# Nanobody substitutions against a DUF1902 protein

The target is a DUF1902 domain-containing protein from Enterobacterales.

Target sequence: MGVVITRIEAFVVNVIHDDMWIAECDELGLVTEAKTYDELTEKVWEIAPELYEINGLGDHSEVFRLKFVQEQSSDSRVAL

Starting nanobody, numbered sequentially along its chain: EVQLVESGGGLVQAGGSLRLSCVASGITIGSDTLAWYRQPPGNERDWVATILGSRTKTADSVKGRFTVSRDNAKNTLYLQMNSLEPEDTATYYCWDLDNKIWGQGTLVTVSS

Structure prediction before any mutation:
């Protein structure tokens, strides 16, 4: 059994709600949207491994992590 | 049949500009997530820019020089490339993320 390589740093996925839930990650070249937050995270995980490989960051045998980041302000909170 | 066809590539002097087109057929690209990638000779594909609706993201290496846009009436994705450098030499591909379709590519060569 080979050693599973895990990246030290997680890729940052910025989450925005503007009519739709939107995810963006510059390092992966990822931009996607969905009607709900749960659907958004499912889409992100569906496409992120392919983008990881296509962008030459690694291969299918590697484990990488995503950090989902969303900011909300006191005058414009977003329901999940 | 569903396909994406890139055009607009060619030879250009450093500092010059080109506009690439990617015409879709067999599908309507409407609100699809679309992207440009490039493959320099002998290297792997690099992400260039992505568009979703009216939102765009651009790789740091080309930010401020390249602009992605689309014209839904023409079912076409564009990449405006300004201030071109020899390092921008590559085959440029369009990608429809939602349908998982790549174009065939258009070669851009930037000479000094």
């Amino acid at each position: 059994m080979g050693v599973v390589i895990t990246r030290i740093e997680a890729f940052v996925v910025n989450v925005i709600h503007d009519d739709m839930w939107i995810a963006e990650c510059d390092e992966l070249g990822l931009v996607t949207e969905a009607k709900t937050y749960d659907e958004l995270t499912e889409k992100v995980w569906e496409i992120a491994p392919e983008l990881y490989e296509i962008n030459g960051l690694g291969d299918h045998s590697e484990v990488f992590r995503l950090k989902f980041v969303q900011e909300q302000s006191s005058d414009s909170r977003v329901a999940l | 049949e569903v396909q994406l066809v890139e055009s607009g590539g060619g030879l250009v002097q450093a500092g010059g500009s080109l506009r690439l087109s990617c015409v879709a057929s067999g599908i309507t690209i409407g609100s699809d997530t679309l992207a440009w990638y490039r493959q320099p000779p002998g290297n792997e594909r690099d992400w260039v820019a992505t568009i979703l609706g009216s939102r765009t993201k651009t790789a740091d290496s080309v930010k401020g020089r390249f602009t992605v846009s689309r014209d839904n009436a023409k079912n076409t994705l564009y990449l405006q490339m300004n201030s071109l450098e020899p390092e921008d030499t590559a085959t440029y591909y369009c990608w429809d993320l939602d349908n998982k379709i790549w174009g065939q590519g258009t070669l851009v060569t930037v000479s000094s």

All structures and binding effects here are computed, and experiments would be needed to confirm them.

## Trial 1: p.Lys57Arg/p.Lys100Arg

What happens when arginine replaces the binder's Lys57 in CDR2 and Lys100 in CDR3?

Prediction: The pair is superior by the score and becomes the working design. The starting nanobody has no reliable placement, but now Arg57 rests against target Glu24 and Val31 and forms salt bridges with Glu24 and Asp26. Arg100 pairs with target Glu50. Arginine's broad charged group may suit these acids.

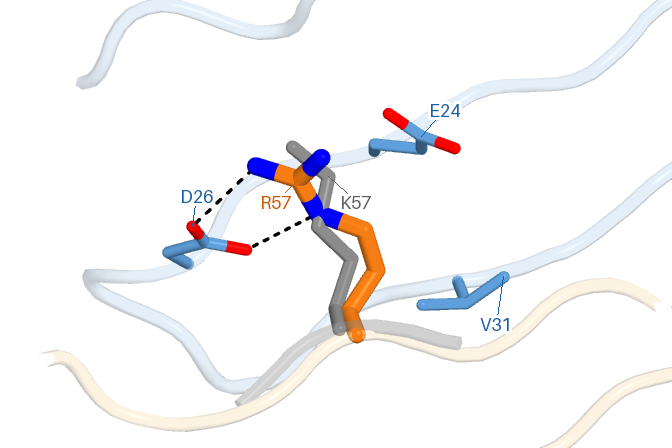
p.Lys57Arg beside target Glu24, Asp26 and Val31, with the old side chain gray, the new orange and target residues blue. These views use one predicted model apiece and draw its polar contacts as dashes; the text follows the consensus of the predictions, so the two can differ.

## Trial 2: p.Leu52Lys

How does lysine compare with leucine at CDR2 position 52?

Prediction: It is inferior by the score. Leu52 lies against target strand residues Val31, Thr32 and Glu33. Lysine loses Thr32 and makes no salt bridge with Glu33, suggesting that nonpolar packing matters more here than charge.

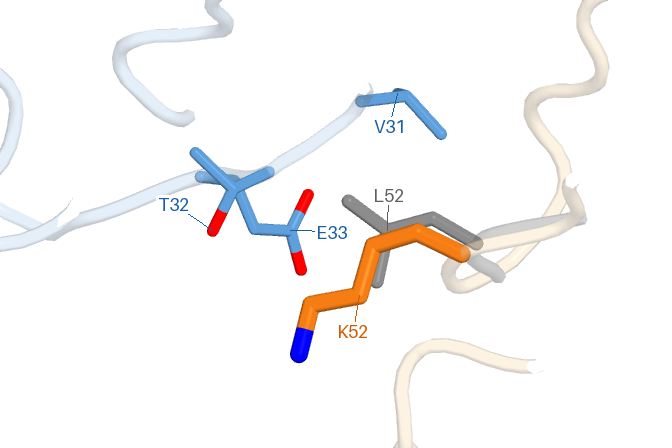
p.Leu52Lys beside target Val31, Thr32 and Glu33.

## Trial 3: p.Arg100Thr

What does threonine do at CDR3 position 100?

Prediction: By the score, it is inferior. Arg100 packs against target helix residue Glu50 and pairs with its charge, whereas short, neutral threonine only grazes it.

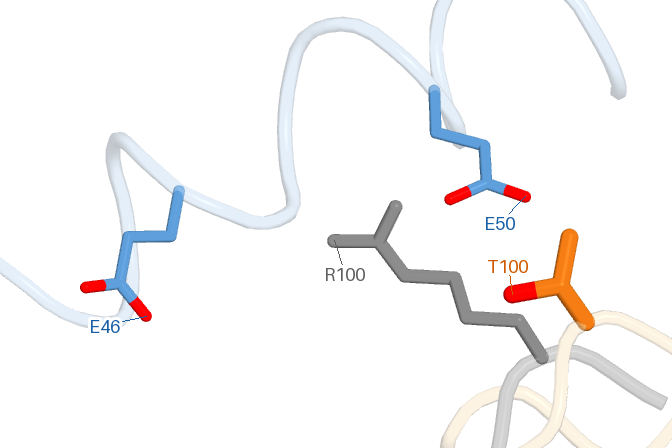
p.Arg100Thr near target Glu46 and Glu50.

## Trial 4: p.Arg57Thr/p.Arg100Phe

What if CDR2 takes Thr57 and CDR3 takes Phe100?

Prediction: The variant is far inferior by the score and cannot be placed reliably. Neither residue can reproduce the salt bridges to target Glu24, Asp26 and Glu50, a likely reason.

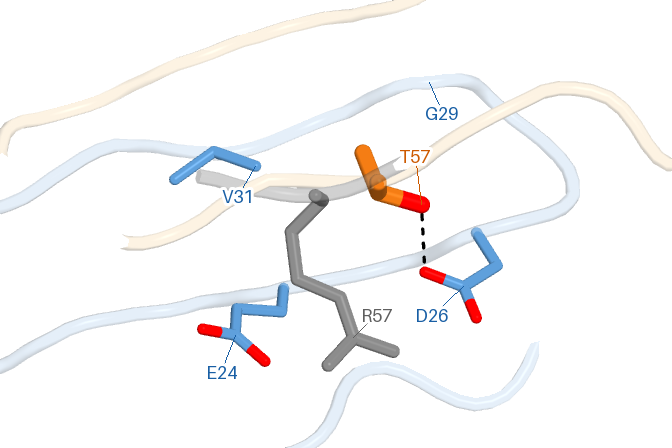
p.Arg57Thr near target Glu24, Asp26, Gly29 and Val31.

## Trial 5: p.Leu97Tyr/p.Arg100Gln

How do Tyr97 and Gln100 fare together in CDR3?

Prediction: They are greatly inferior by the score, with no dependable binding geometry. Tyrosine may be too bulky where Leu97 meets target Ile47, and glutamine lacks the charge to pair with target Glu50. Either substitution could be responsible.

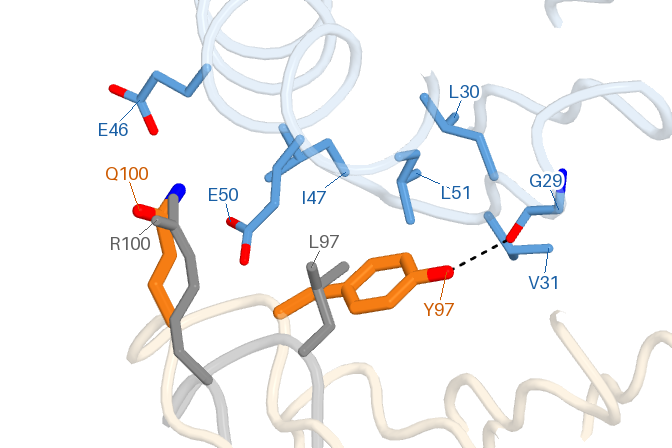
p.Leu97Tyr/p.Arg100Gln among target residues including Leu30, Ile47, Glu50 and Leu51.

## Trial 6: p.Asn99Thr

What follows from threonine at CDR3 position 99?

Prediction: The substitution is superior by the score and is kept. Neither asparagine nor threonine touches the target consistently, so contacts leave the gain unexplained.

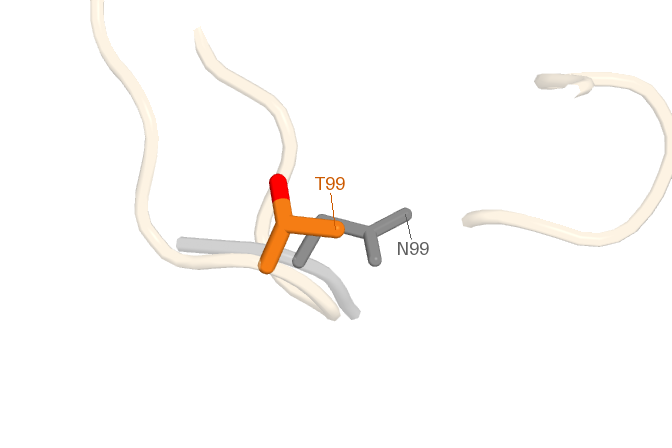
p.Asn99Thr, with no target residue close enough to draw.

## Trial 7: p.Thr33Ser

How does serine compare with threonine at CDR1 position 33?

Prediction: Serine is superior by the score and joins the working design. Thr33 only brushes target Val31, while Ser33 hydrogen-bonds to its backbone, perhaps because losing a methyl group allows a closer approach.

Elsewhere, binder Thr50 bonds to the backbone of target Gly29, Trp95 meets target Ile47, and Asp98 pairs with target Lys43. Binder Asp60 no longer lies near the like-charged target Asp26, although Arg100 loses its packing against target Glu50.

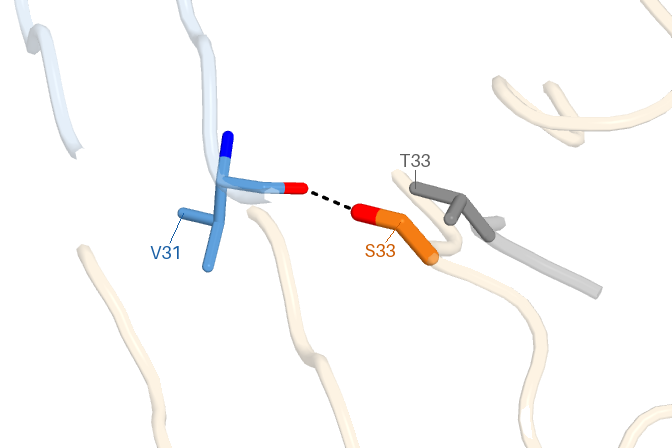
p.Thr33Ser beside target Val31.

## Trial 8: p.Ile29Leu

What does leucine do at CDR1 position 29?

Prediction: It is about level by the score, so Ile29 stays. Neither residue steadily contacts the target. Changes elsewhere may cancel out: binder Asp32 engages target Thr32 and Lys43, while contacts with target Gly29, Ile47 and Asn55 are lost.

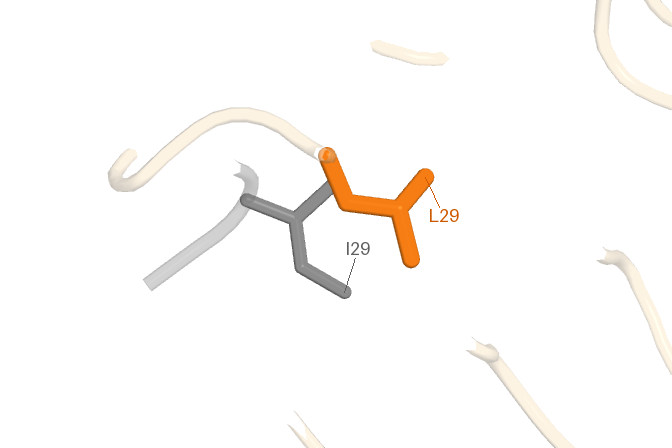
p.Ile29Leu, with no target residue within drawing range.

## Trial 9: p.Leu52Tyr/p.Arg55Trp/p.Arg57Lys/p.Leu97Tyr

What happens with Tyr52, Trp55 and Lys57 in CDR2, plus Tyr97 in CDR3?

Prediction: The combination is far inferior by the score, and its placement is uncertain. It removes Arg55's salt bridges to target Asp18 and Glu24, shortens residue 57, and puts rings where leucines meet target Val31 and Ile47. Lost charge and added bulk may both contribute.

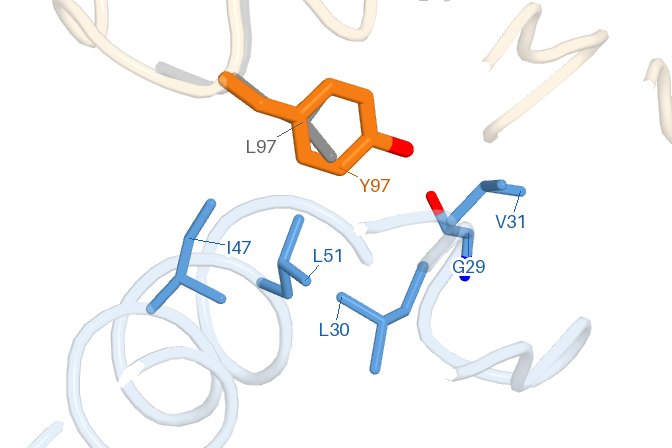
p.Leu97Tyr overlaid on the earlier design's pose, near target Leu30, Val31, Ile47 and Leu51.

## Trial 10: p.Arg57His

How does histidine fare at CDR2 position 57?

Prediction: Histidine is inferior by the score. It still packs against target Glu24 and Val31, but a hydrogen bond to Glu24 replaces the salt bridges. A mostly neutral ring probably suits this acidic patch less well. Binder Tyr37 also loses hold of target Asn55.

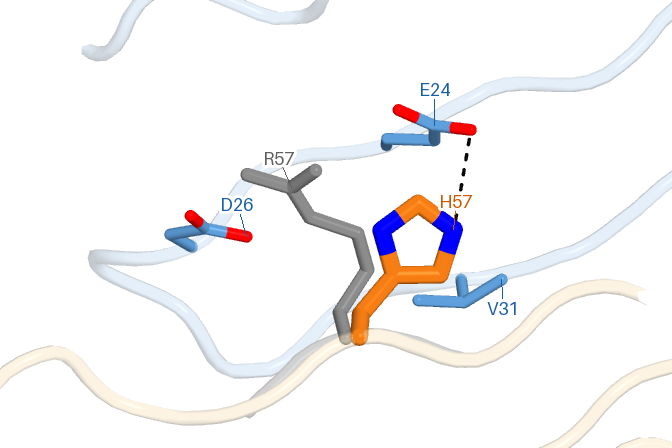
p.Arg57His beside target Glu24, Asp26 and Val31.

## Trial 11: p.Arg57Tyr/p.Trp95Gly

What if Tyr57 in CDR2 accompanies Gly95 in CDR3?

Prediction: By the score, this is far inferior. Tyrosine trades Arg57's salt bridges for a hydrogen bond to target Glu24. Glycine gives up Trp95's packing across target helix residues Ile47, Glu50, Leu51 and Ile54. Both losses plausibly matter.

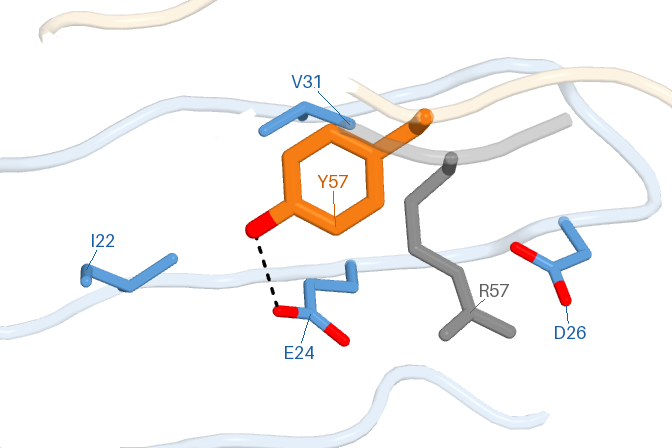
p.Arg57Tyr near target Ile22, Glu24, Asp26 and Val31.

## Trial 12: p.Ser33Thr/p.Thr50Asn/p.Arg55His/p.Arg57Tyr

How does Thr33 in CDR1 combine with Asn50, His55 and Tyr57 in CDR2?

Prediction: The set is greatly inferior by the score and yields no trustworthy complex. It replaces residues that bond to the target backbone at Gly29 and Val31, along with the arginines facing target Asp18, Glu24 and Asp26. Their separate effects cannot be told apart here.

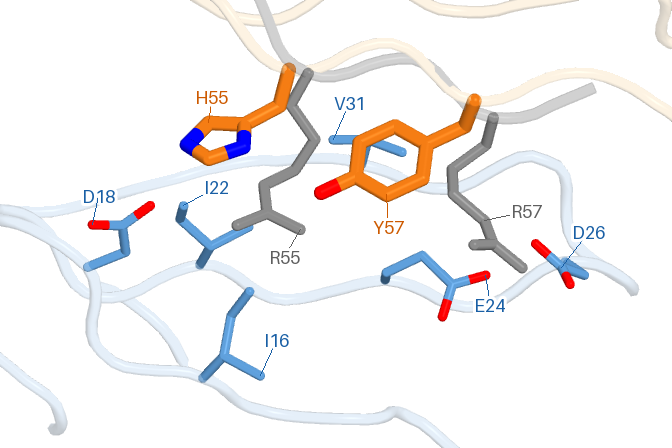
p.Arg55His/p.Arg57Tyr among target residues including Asp18, Ile22, Glu24 and Asp26.

## Trial 13: p.Trp95Glu

What does glutamate do at CDR3 position 95?

Prediction: It is far inferior by the score. Tryptophan covers target Ile47, Glu50, Leu51 and Ile54. Glutamate abandons that largely nonpolar patch and brings a negative charge near Glu50, which probably repels it.

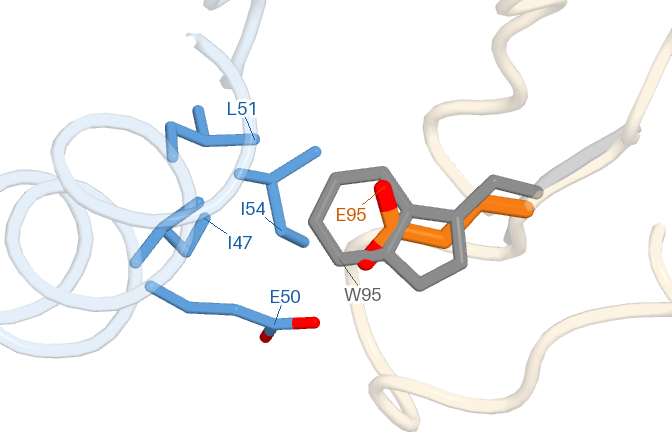
p.Trp95Glu beside target Ile47, Glu50, Leu51 and Ile54.

## Trial 14: p.Ile29Leu/p.Ser31Lys/p.Asp32His/p.Asp98Tyr

What happens with Leu29, Lys31 and His32 in CDR1, plus Tyr98 in CDR3?

Prediction: The combination is superior by the score, and all four enter the working design. Position 98 exchanges a salt bridge with target Lys43 for a hydrogen bond to target Thr32, and binder Leu97 gains packing against target Leu30. Ser31's faint contact with target Glu33 disappears, and none of the new CDR1 residues makes steady contact. No single substitution can take the credit.

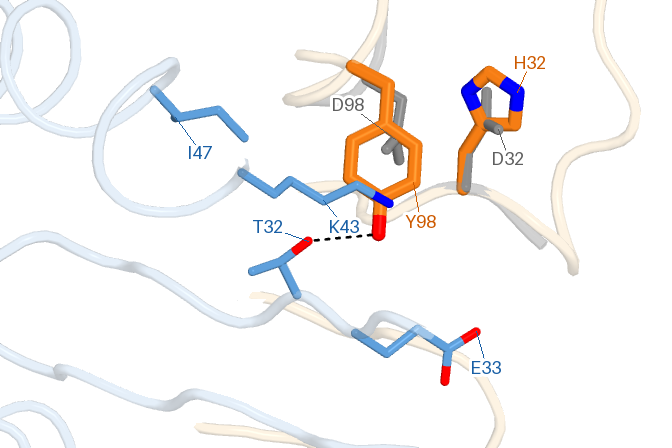
p.Asp98Tyr/p.Asp32His near target Thr32, Glu33, Lys43 and Ile47.

## Trial 15: p.Thr50Ile

How does isoleucine compare with threonine at CDR2 position 50?

Prediction: Isoleucine is far inferior by the score. It still touches target Val31 but lacks the hydroxyl that bonds to target Gly29's backbone, a likely anchor. Binder Trp95, Leu97 and Tyr98 also lose contacts.

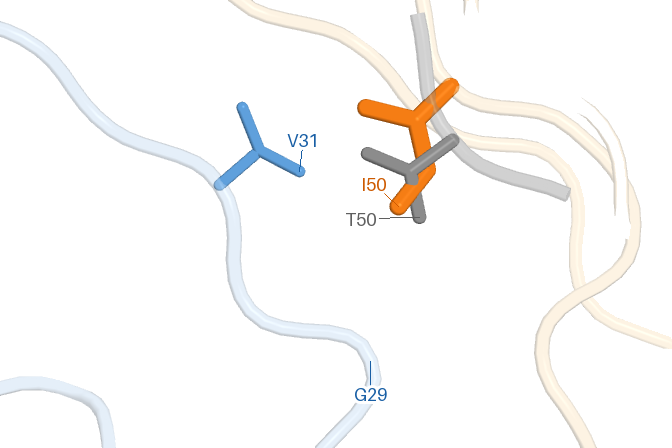
p.Thr50Ile beside target Gly29 and Val31.

## Trial 16: p.Ser33Asp

What follows from aspartate at CDR1 position 33?

Prediction: The variant is greatly inferior by the score and has no reliable placement. Ser33 hydrogen-bonds to target Val31's backbone, where a larger, charged group probably fits poorly, especially near target Glu33.

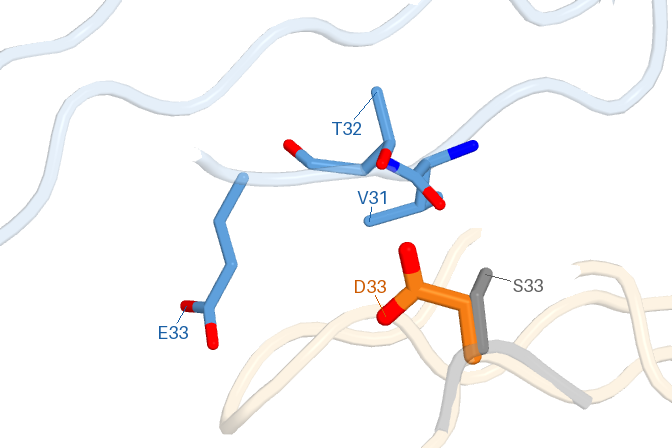
p.Ser33Asp overlaid on the earlier design's pose, beside target Val31, Thr32 and Glu33.

## Trial 17: p.Leu34Ile

How does isoleucine fare at CDR1 position 34?

Prediction: The two designs are comparable by the score, and Leu34 stays. Neither side chain makes lasting contact with the target.

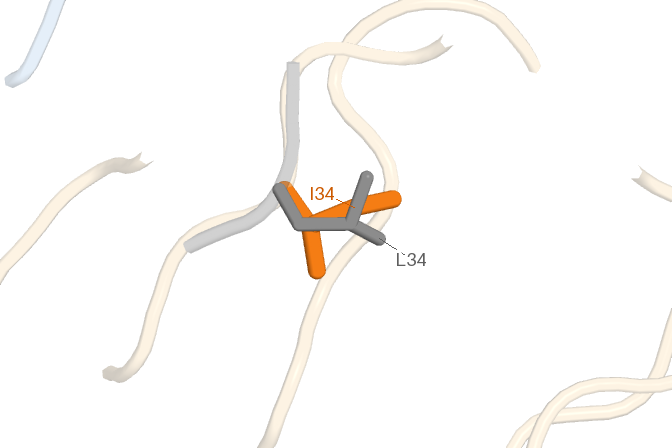
p.Leu34Ile, with no target residue near enough to show.

## Trial 18: p.Arg57Lys

What does lysine alone do at CDR2 position 57?

Prediction: It is far inferior by the score. Local contacts do not explain this: lysine keeps the packing against target Glu24 and Val31 and forms salt bridges with both Glu24 and Asp26, whereas arginine now bridges only Asp26. Losses elsewhere may matter, as binder Leu97 leaves target Leu30 and binder Arg100 leaves target Ile47.

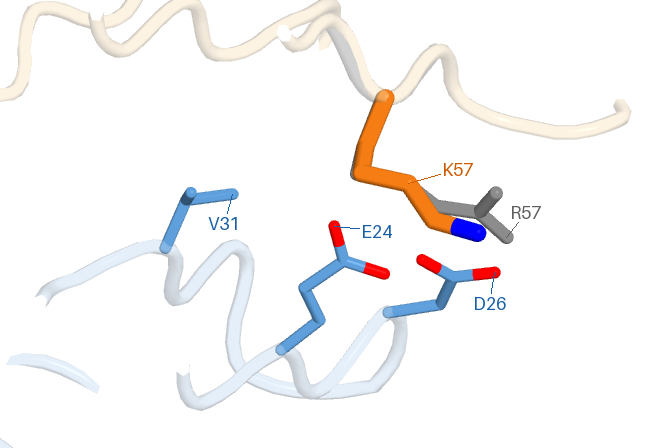
p.Arg57Lys beside target Glu24, Asp26 and Val31.

## The final design

The best design comes from trial 14 and is far superior to the start by the score, with a confidently modelled interface. It carries p.Ile29Leu/p.Ser31Lys/p.Asp32His/p.Thr33Ser/p.Lys57Arg/p.Asp98Tyr/p.Asn99Thr/p.Lys100Arg.

Final sequence: EVQLVESGGGLVQAGGSLRLSCVASGITLGKHSLAWYRQPPGNERDWVATILGSRTRTADSVKGRFTVSRDNAKNTLYLQMNSLEPEDTATYYCWDLYTRIWGQGTLVTVSS

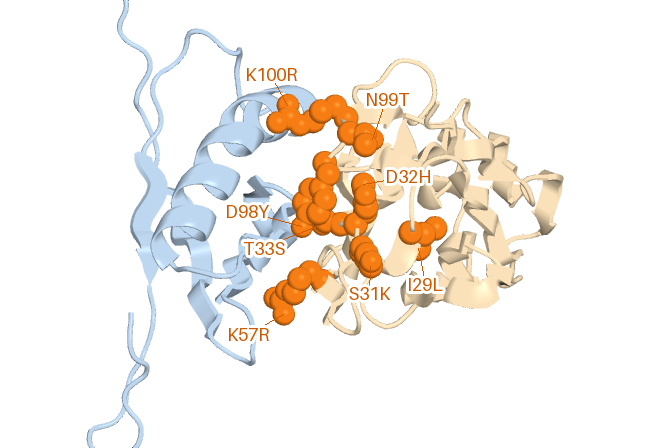
The final complex, with the target pale blue, the binder pale orange and side chains that differ from the start as orange spheres.

## What this target wants from a binder

Along the target's strands, the predictions favor small hydroxyl residues, binder Ser33 and Thr50, bonding to the backbone at Val31 and Gly29, with nonpolar binder Leu52 alongside. They favor arginine at binder positions 57 and 100, facing target Asp26 and Glu50. Binder Arg55 pairs with target Glu24, though it is never tested alone.

Against the target's helix, they favor a large hydrophobic ring, binder Trp95, with framework Tyr37 and Trp102 also touching target Ile54. Binder Leu97 and Tyr98 reach target Leu30 and Thr32, but their individual value is unresolved, and binder Thr99 helps without steady contact.

The predictions disfavor charge at binder positions 33, 52 and 95, losing the hydroxyl at 50, and neutral residues at 57 or 100. At 57, even lysine is a poor stand-in for arginine.